# Side-chain replacements in a minibinder for ureidoglycolate lyase

The target is ureidoglycolate lyase from Robiginitomaculum sp.

Target sequence: MTDPLTVQPLTRTAFAPFGQVIETDGHTAQSINQGHSMRFGELADLDITRENGAPTLSIFRSKPLPWPLVLHQMERHRLGSQAFIPLSGRNWLLMVAPPGDFVRDQIRAFLATGQQGVNFTAGTWHHFSLALNAVSDFLVIDRSETGVDCEEVTLEPPITIEALL

Starting binder sequence: MKSPEEIRAELRAMSDRDAMRQVHRIVQYLSERVPEEDFDELVAALDPFETAAVGGRDNTREVLQALLDALVRDLEAARAAQ

Folding the sequences together gives this model.
Amino acid sequence: MTDPLTVQPLTRTAFAPFGQVIETDGHTAQSINQGHSMRFGELADLDITRENGAPTLSIFRSKPLPWPLVLHQMERHRLGSQAFIPLSGRNWLLMVAPPGDFVRDQIRAFLATGQQGVNFTAGTWHHFSLALNAVSDFLVIDRSETGVDCEEVTLEPPITIEALL
Amino acid sequence: MKSPEEIRAELRAMSDRDAMRQVHRIVQYLSERVPEEDFDELVAALDPFETAAVGGRDNTREVLQALLDALVRDLEAARAAQ
């Protein structure tokens, strides 16, 4: 295959096999606080308490990988969802595969805007590289790491993304 | 060393994919040479061009050419400051 992995825009429809997109576009909002605020609720299904897990909140400060991007592995957490919300307002990347047995041909790549977050459904496979172009911060909401639930697969051969197009 | 005009002519002759590769290379070069605050402004300007290009908007080639022209100007300015 001459172009093994094509980057596509992040949309709720395309991302549905992997989790939810956290954004305001296309969502109905509720006027609250006497009209001073709009609530865009139920954007994600946090699933972070299985087997006595507790919510955790972290900031990941991610360095961009150089181009071309070379992906050597994917990882998942079967016991919990994992949300990433950009704090730096920059475009970022998602490389994911659906929950279940890892299937290389099911890997998808998305370009997200700095106004879009995601929540990975528990067990969604993903690559750790997020930031594009510049160091970027992400708010992360996931399950406390009280047990060993991080699983990895090696990509052999590695997957190369030559450019955003 | 190639002149700015030669660089622009090469960019115009590229496929969209090859032009995007050059965008990535120039941006990485500037990340190492431009003050962080100026580079953050460049990235903020770059983001909508990336989104338009990936989204397959009408005139994607024209968008990529405009982005490359702007980046070549920034590269020329960075080299002149050395």

All structures and outcomes described here are computed predictions, and none has been confirmed by experiment.

## Contacts with the target's C-terminal tail

The variant M20K+H24Y+Q28M+E50H comes out far behind the starting binder in the prediction. Originally, binder M20 and H24 pack against the target's tail, Q28 grazes target P66 and W67, and E50 hydrogen-bonds to target N91 and N133. The variant has no reliable placement, so its contacts are unknown and no single replacement can be blamed.

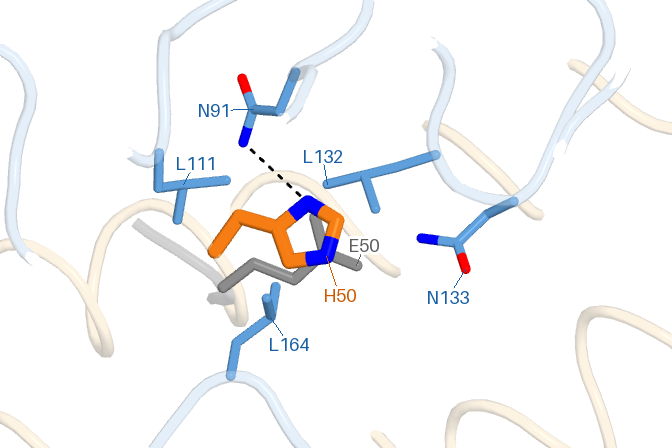
E50H is shown near target N91, N133 and L164, with the old side chain in gray, the new one in orange and target residues in blue. Here and below, any dashes link polar atoms that lie close in one sampled model; the text follows the consensus of the predictions, so the two can differ.

With P4G+A9G+A53V+Q82E, the modelled interface improves. Only position 53 of these touches the target consistently, lying against target L165 as either alanine or valine, while binder L64 loses its packing on that leucine. The larger valine may cover L165 better, although its effect is not isolated. This variant becomes the parent sequence, on which further replacements are made.

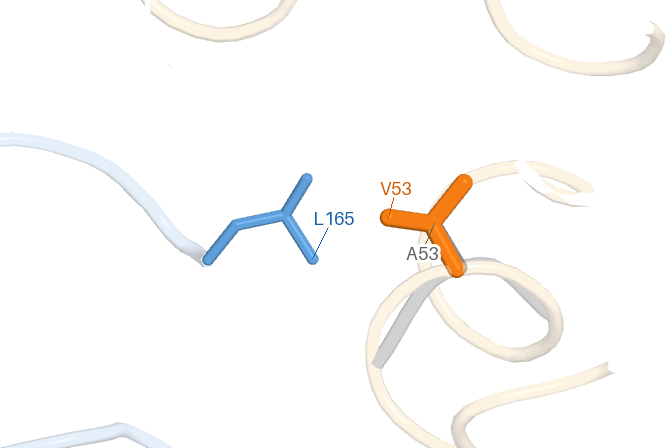
A53V is shown beside target L165.

R21K+H24M+E50M+V53A is expected to hurt badly. In the parent sequence, binder R21 forms a salt bridge with target E162, H24 packs on target W67 and the tail, and V53 meets target L165. Methionine cannot reproduce the hydrogen bonds of the E50 carboxylate, which may contribute, but no dependable binding geometry emerges to check this.

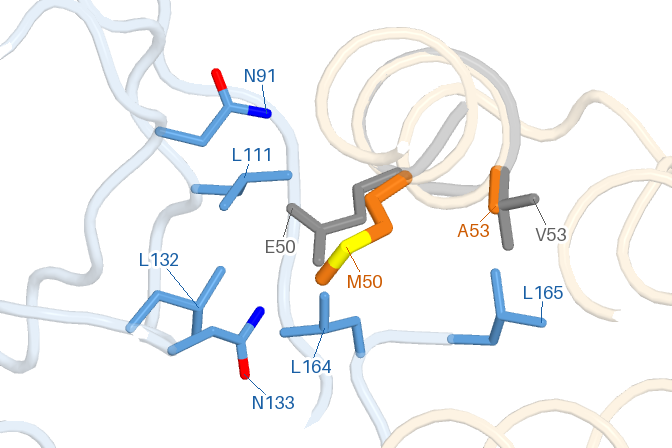
E50M and V53A are shown with target N91, N133, L164 and L165.

## Helix 3 along the target's loops

The modelled interface deteriorates sharply with F39Y+V43T. Binder Y39 keeps the phenylalanine's contact with target A134 and also reaches R90 and V135, while T43 keeps the valine's contact with target R90 but loses N133. Binder H24 gains a hydrogen bond to target W67. Both replacements add a hydroxyl to a nonpolar side chain, and burying these groups may cost more than the new contacts return.

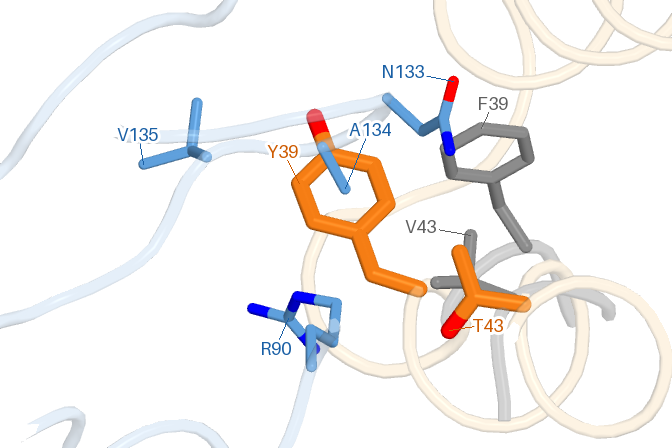
V43T and F39Y are shown with target R90, N133, A134 and V135.

T51Y+V54M comes out behind in the prediction. Binder position 51 trades a hydrogen bond to target N91 for packing on target T113. M54 retains the valine's contacts with target V7, Q8, P9, L111 and L164 and extends to L165. The larger side chains may fit less comfortably, though the contacts do not settle the cause.

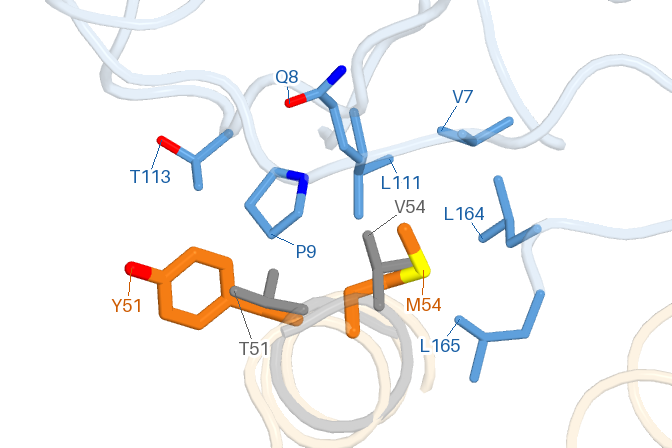
V54M and T51Y are shown with target V7, P9, L111, T113, L164 and L165.

A large predicted loss follows from V27I+D47Q+E50G+L64R. In the parent sequence, binder V27 rests on target N133, L64 skims target L165, and D47 and E50 both hydrogen-bond to target N91, with D47 engaging its backbone. The variant's position on the target is uncertain. Lengthening residue 47 and removing side chain 50 plausibly dismantles this polar network.

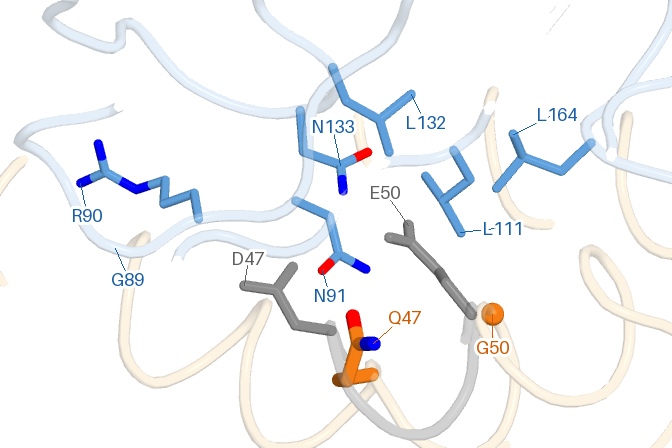
D47Q and E50G are shown near target R90, N91 and N133, with the variant superimposed on the earlier design's pose.

V53L+V54L leaves the modelled interface about as good as before. Binder L53 still packs on target L165, and L54 gives up target P9 while gaining L165. Binder R21 also picks up target A163. This largely hydrophobic patch seems to accept slightly larger aliphatic residues without rewarding them, and the parent sequence keeps both valines.

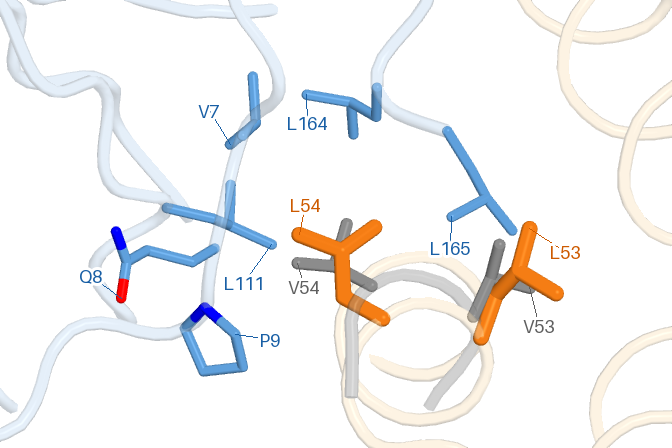
V54L and V53L are shown with target V7, Q8, P9, L111, L164 and L165.

R21I+T51I is expected to help. Binder position 21 exchanges its salt bridge with target E162 for packing on A163, and position 51 exchanges its hydrogen bond to target N91 for packing on N91 and T113. Binder R17 also gains target A163, while V43 loses target R90. Polar pairs at an interface edge compete with water, so nonpolar packing may be worth more here. Both isoleucines enter the parent sequence.

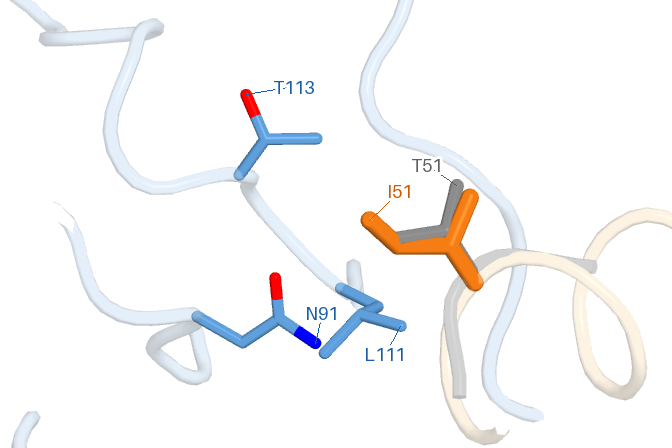
T51I is shown with target N91, L111 and T113.

For Q28E+D47H+E50L+V53L, the modelled interface deteriorates severely, and no trustworthy pose remains. The parent's Q28 packs on target P66 and hydrogen-bonds to the backbone of target W67, while D47 and E50 hold target N91. Since L53 was tolerated alongside L54, suspicion falls on the changes to these polar residues.

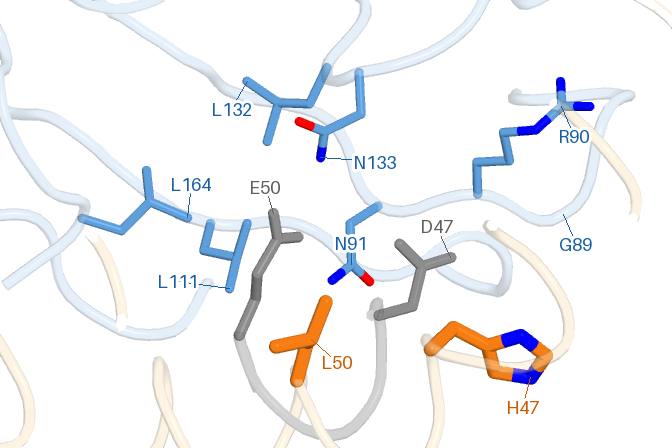
E50L and D47H are shown near target R90, N91 and N133, with the variant overlaid on the earlier design's pose.

## The interface rim and the target's N133 loop

P48D+N59S makes little difference to the prediction. Neither binder position has a persistent target contact before or after replacement. Binder F39 loses its packing on target A134 and V43 its packing on target N133, apparently at little cost. The parent sequence is retained.

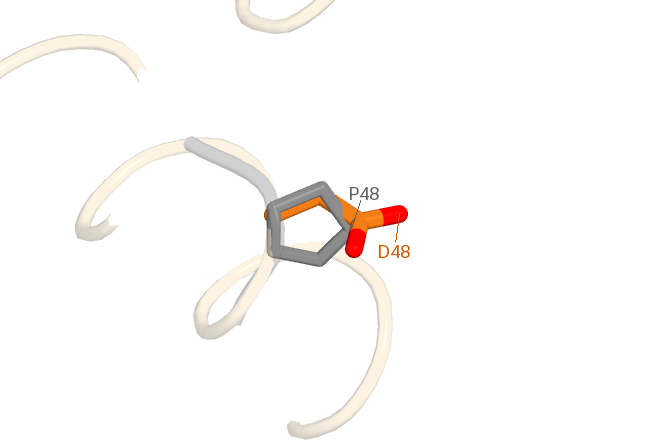
P48D is shown with no target residue close enough to draw.

L46N+A70V falls far behind in the prediction and cannot be placed reliably. Binder L46 packs on target N133 in the parent sequence, whereas position 70 on helix 4 has no stable target contact. Asparagine may remove useful nonpolar surface, or valine may disturb the binder's own helix packing.

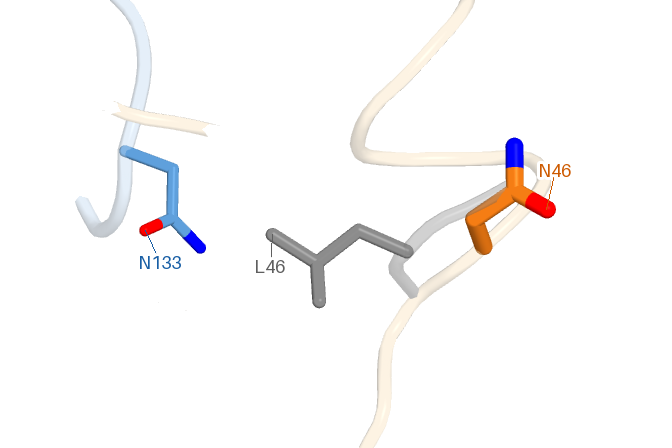
L46N is shown beside target N133, with the variant placed on the earlier design's pose.

The modelled interface is essentially unaffected by E32G+I51T, and the parent sequence stays. Binder loop position 32 has no lasting target contact in either form. The restored T51 only brushes target N91, L111 and T113, without recovering its hydrogen bond. This hints that I21 contributed more than I51 to the earlier gain, although the accompanying glycine prevents a clean comparison.

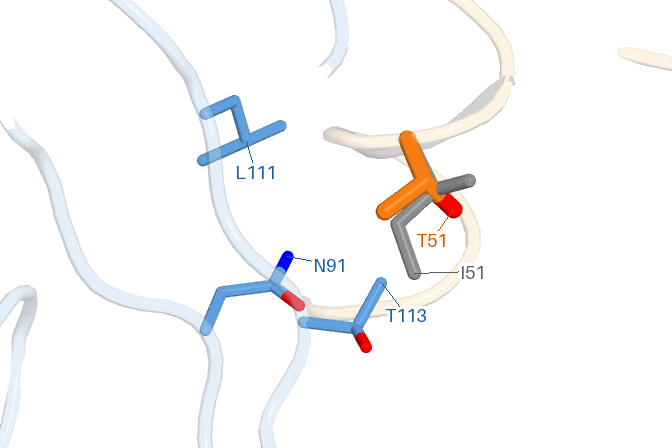
I51T is shown with target N91, L111 and T113.

## Helix 2 and the hydrophobic patch around target L164

M20I+H24R+F39Y+I51V is expected to hurt considerably. Binder I20 loses the methionine's packing on target A163 and L164, and R24 keeps target W67 but trades L164 for a hydrogen bond to N133. Y39 leaves target A134, and V51 makes only glancing contact. Binder Q28 loses its hydrogen bond to target W67, and E36 takes over from D40 in the salt bridge with target R90. Reduced coverage of the tail is one plausible cause.

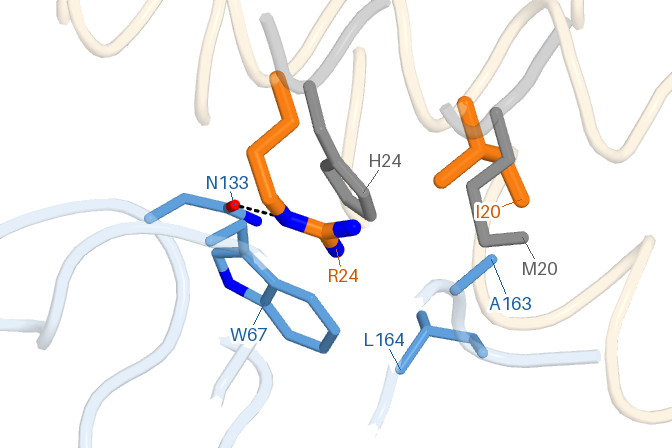
H24R and M20I are shown with target W67, N133, A163 and L164.

With M20L+L46H, the modelled interface deteriorates greatly. Binder L20 only grazes target L164, where methionine covers both A163 and L164, and H46 hydrogen-bonds to target N133 instead of packing on it. Binder V43 shifts from target A134 to R90. Branched side chains may lack methionine's reach at position 20, and position 46 may need to stay nonpolar, but the two effects are not separated.

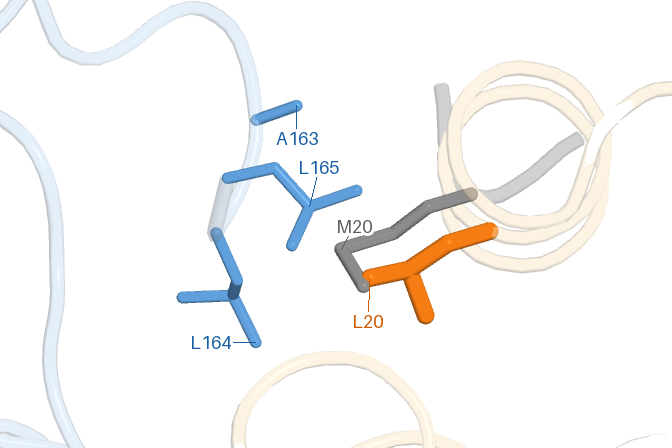
M20L is shown with target A163, L164 and L165.

Q28M+E50L+I51D+G55V ends up far behind in the prediction, with no credible arrangement on the target. The replacements remove the side chains of binder Q28 and E50, which hydrogen-bond to the target, put a charge where I51 packs on target N91 and T113, and add bulk where G55 approaches target P9. Any of these could contribute.

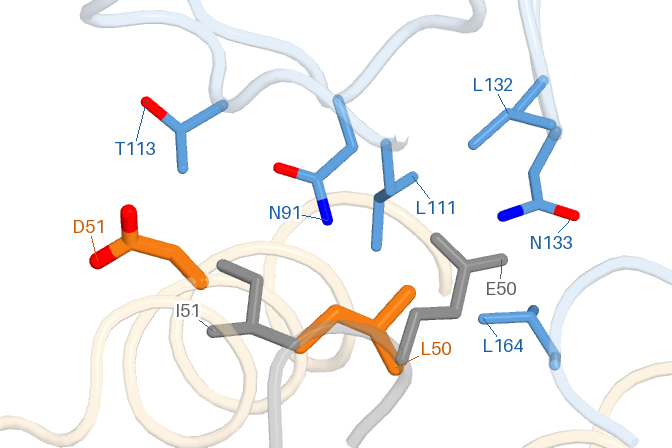
E50L and I51D are shown with target N91, T113, N133 and L164.

I21K+Q28M+V43F+V54A is expected to hurt. Binder K21 restores a salt bridge to target E162 in place of packing on A163, and M28 packs on target P66 and W67 without the glutamine's hydrogen bond. F43 adds contact with target R90, while A54 scarcely reaches the patch that valine fills. Elsewhere, binder E36 and I51 gain contacts with target V135 and L111, respectively, but F39 loses target A134 and D40 loses its salt bridge. The additions apparently fail to offset the lost packing and polar contacts.

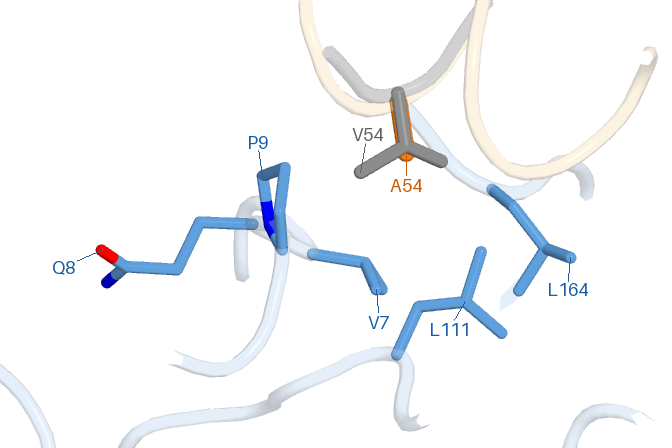
V54A is shown with target V7, Q8, P9, L111 and L164.

## The resulting design

The best design carries P4G+A9G+R21I+T51I+A53V+Q82E. It comes out far ahead of the starting binder in the prediction, and its interface is modelled with confidence.

Final binder sequence: MKSGEEIRGELRAMSDRDAMIQVHRIVQYLSERVPEEDFDELVAALDPFEIAVVGGRDNTREVLQALLDALVRDLEAARAAE

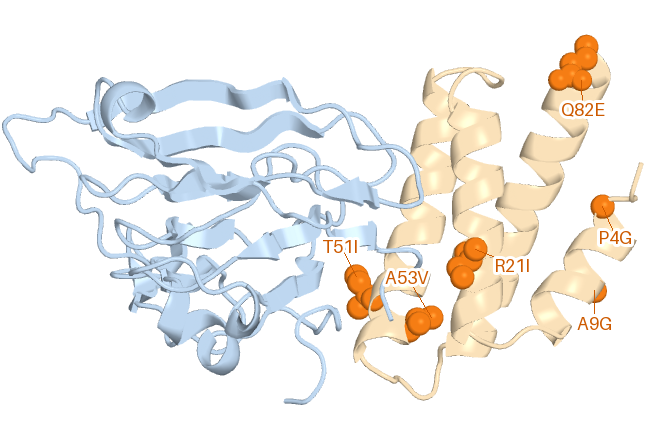
The final complex is shown with the target in pale blue, the binder in pale orange and side chains that differ from the start as orange spheres.

## What the predictions favor against this target

The predictions favor nonpolar coverage of the target's tail, A163 to L165, by binder M20, I21, V53 and V54, supported by R17 and H24. Position 20 appears to need a long, flexible side chain. Positions 53 and 54 accept valine or leucine, with 54 also covering the patch around target V7 and L111. Isoleucine at 21 is present in the best design, and a salt bridge to target E162 appears dispensable.

Beside this packing lies a polar core, with binder D47 hydrogen-bonded to target N91 and E50 to both N91 and N133. Every variant that replaces either acid loses a reliable pose, although each also carries other replacements. Binder H24 and Q28 at target W67, and D40 opposite target R90, are worth keeping on similarly indirect evidence. Position 51 is more permissive, accepting isoleucine or threonine.

Along target N133 and A134, the predictions favor nonpolar F39, V43 and L46. They argue against adding polar groups there, shortening the reach of position 20, shrinking position 54 to alanine, or disturbing the acidic pair at 47 and 50.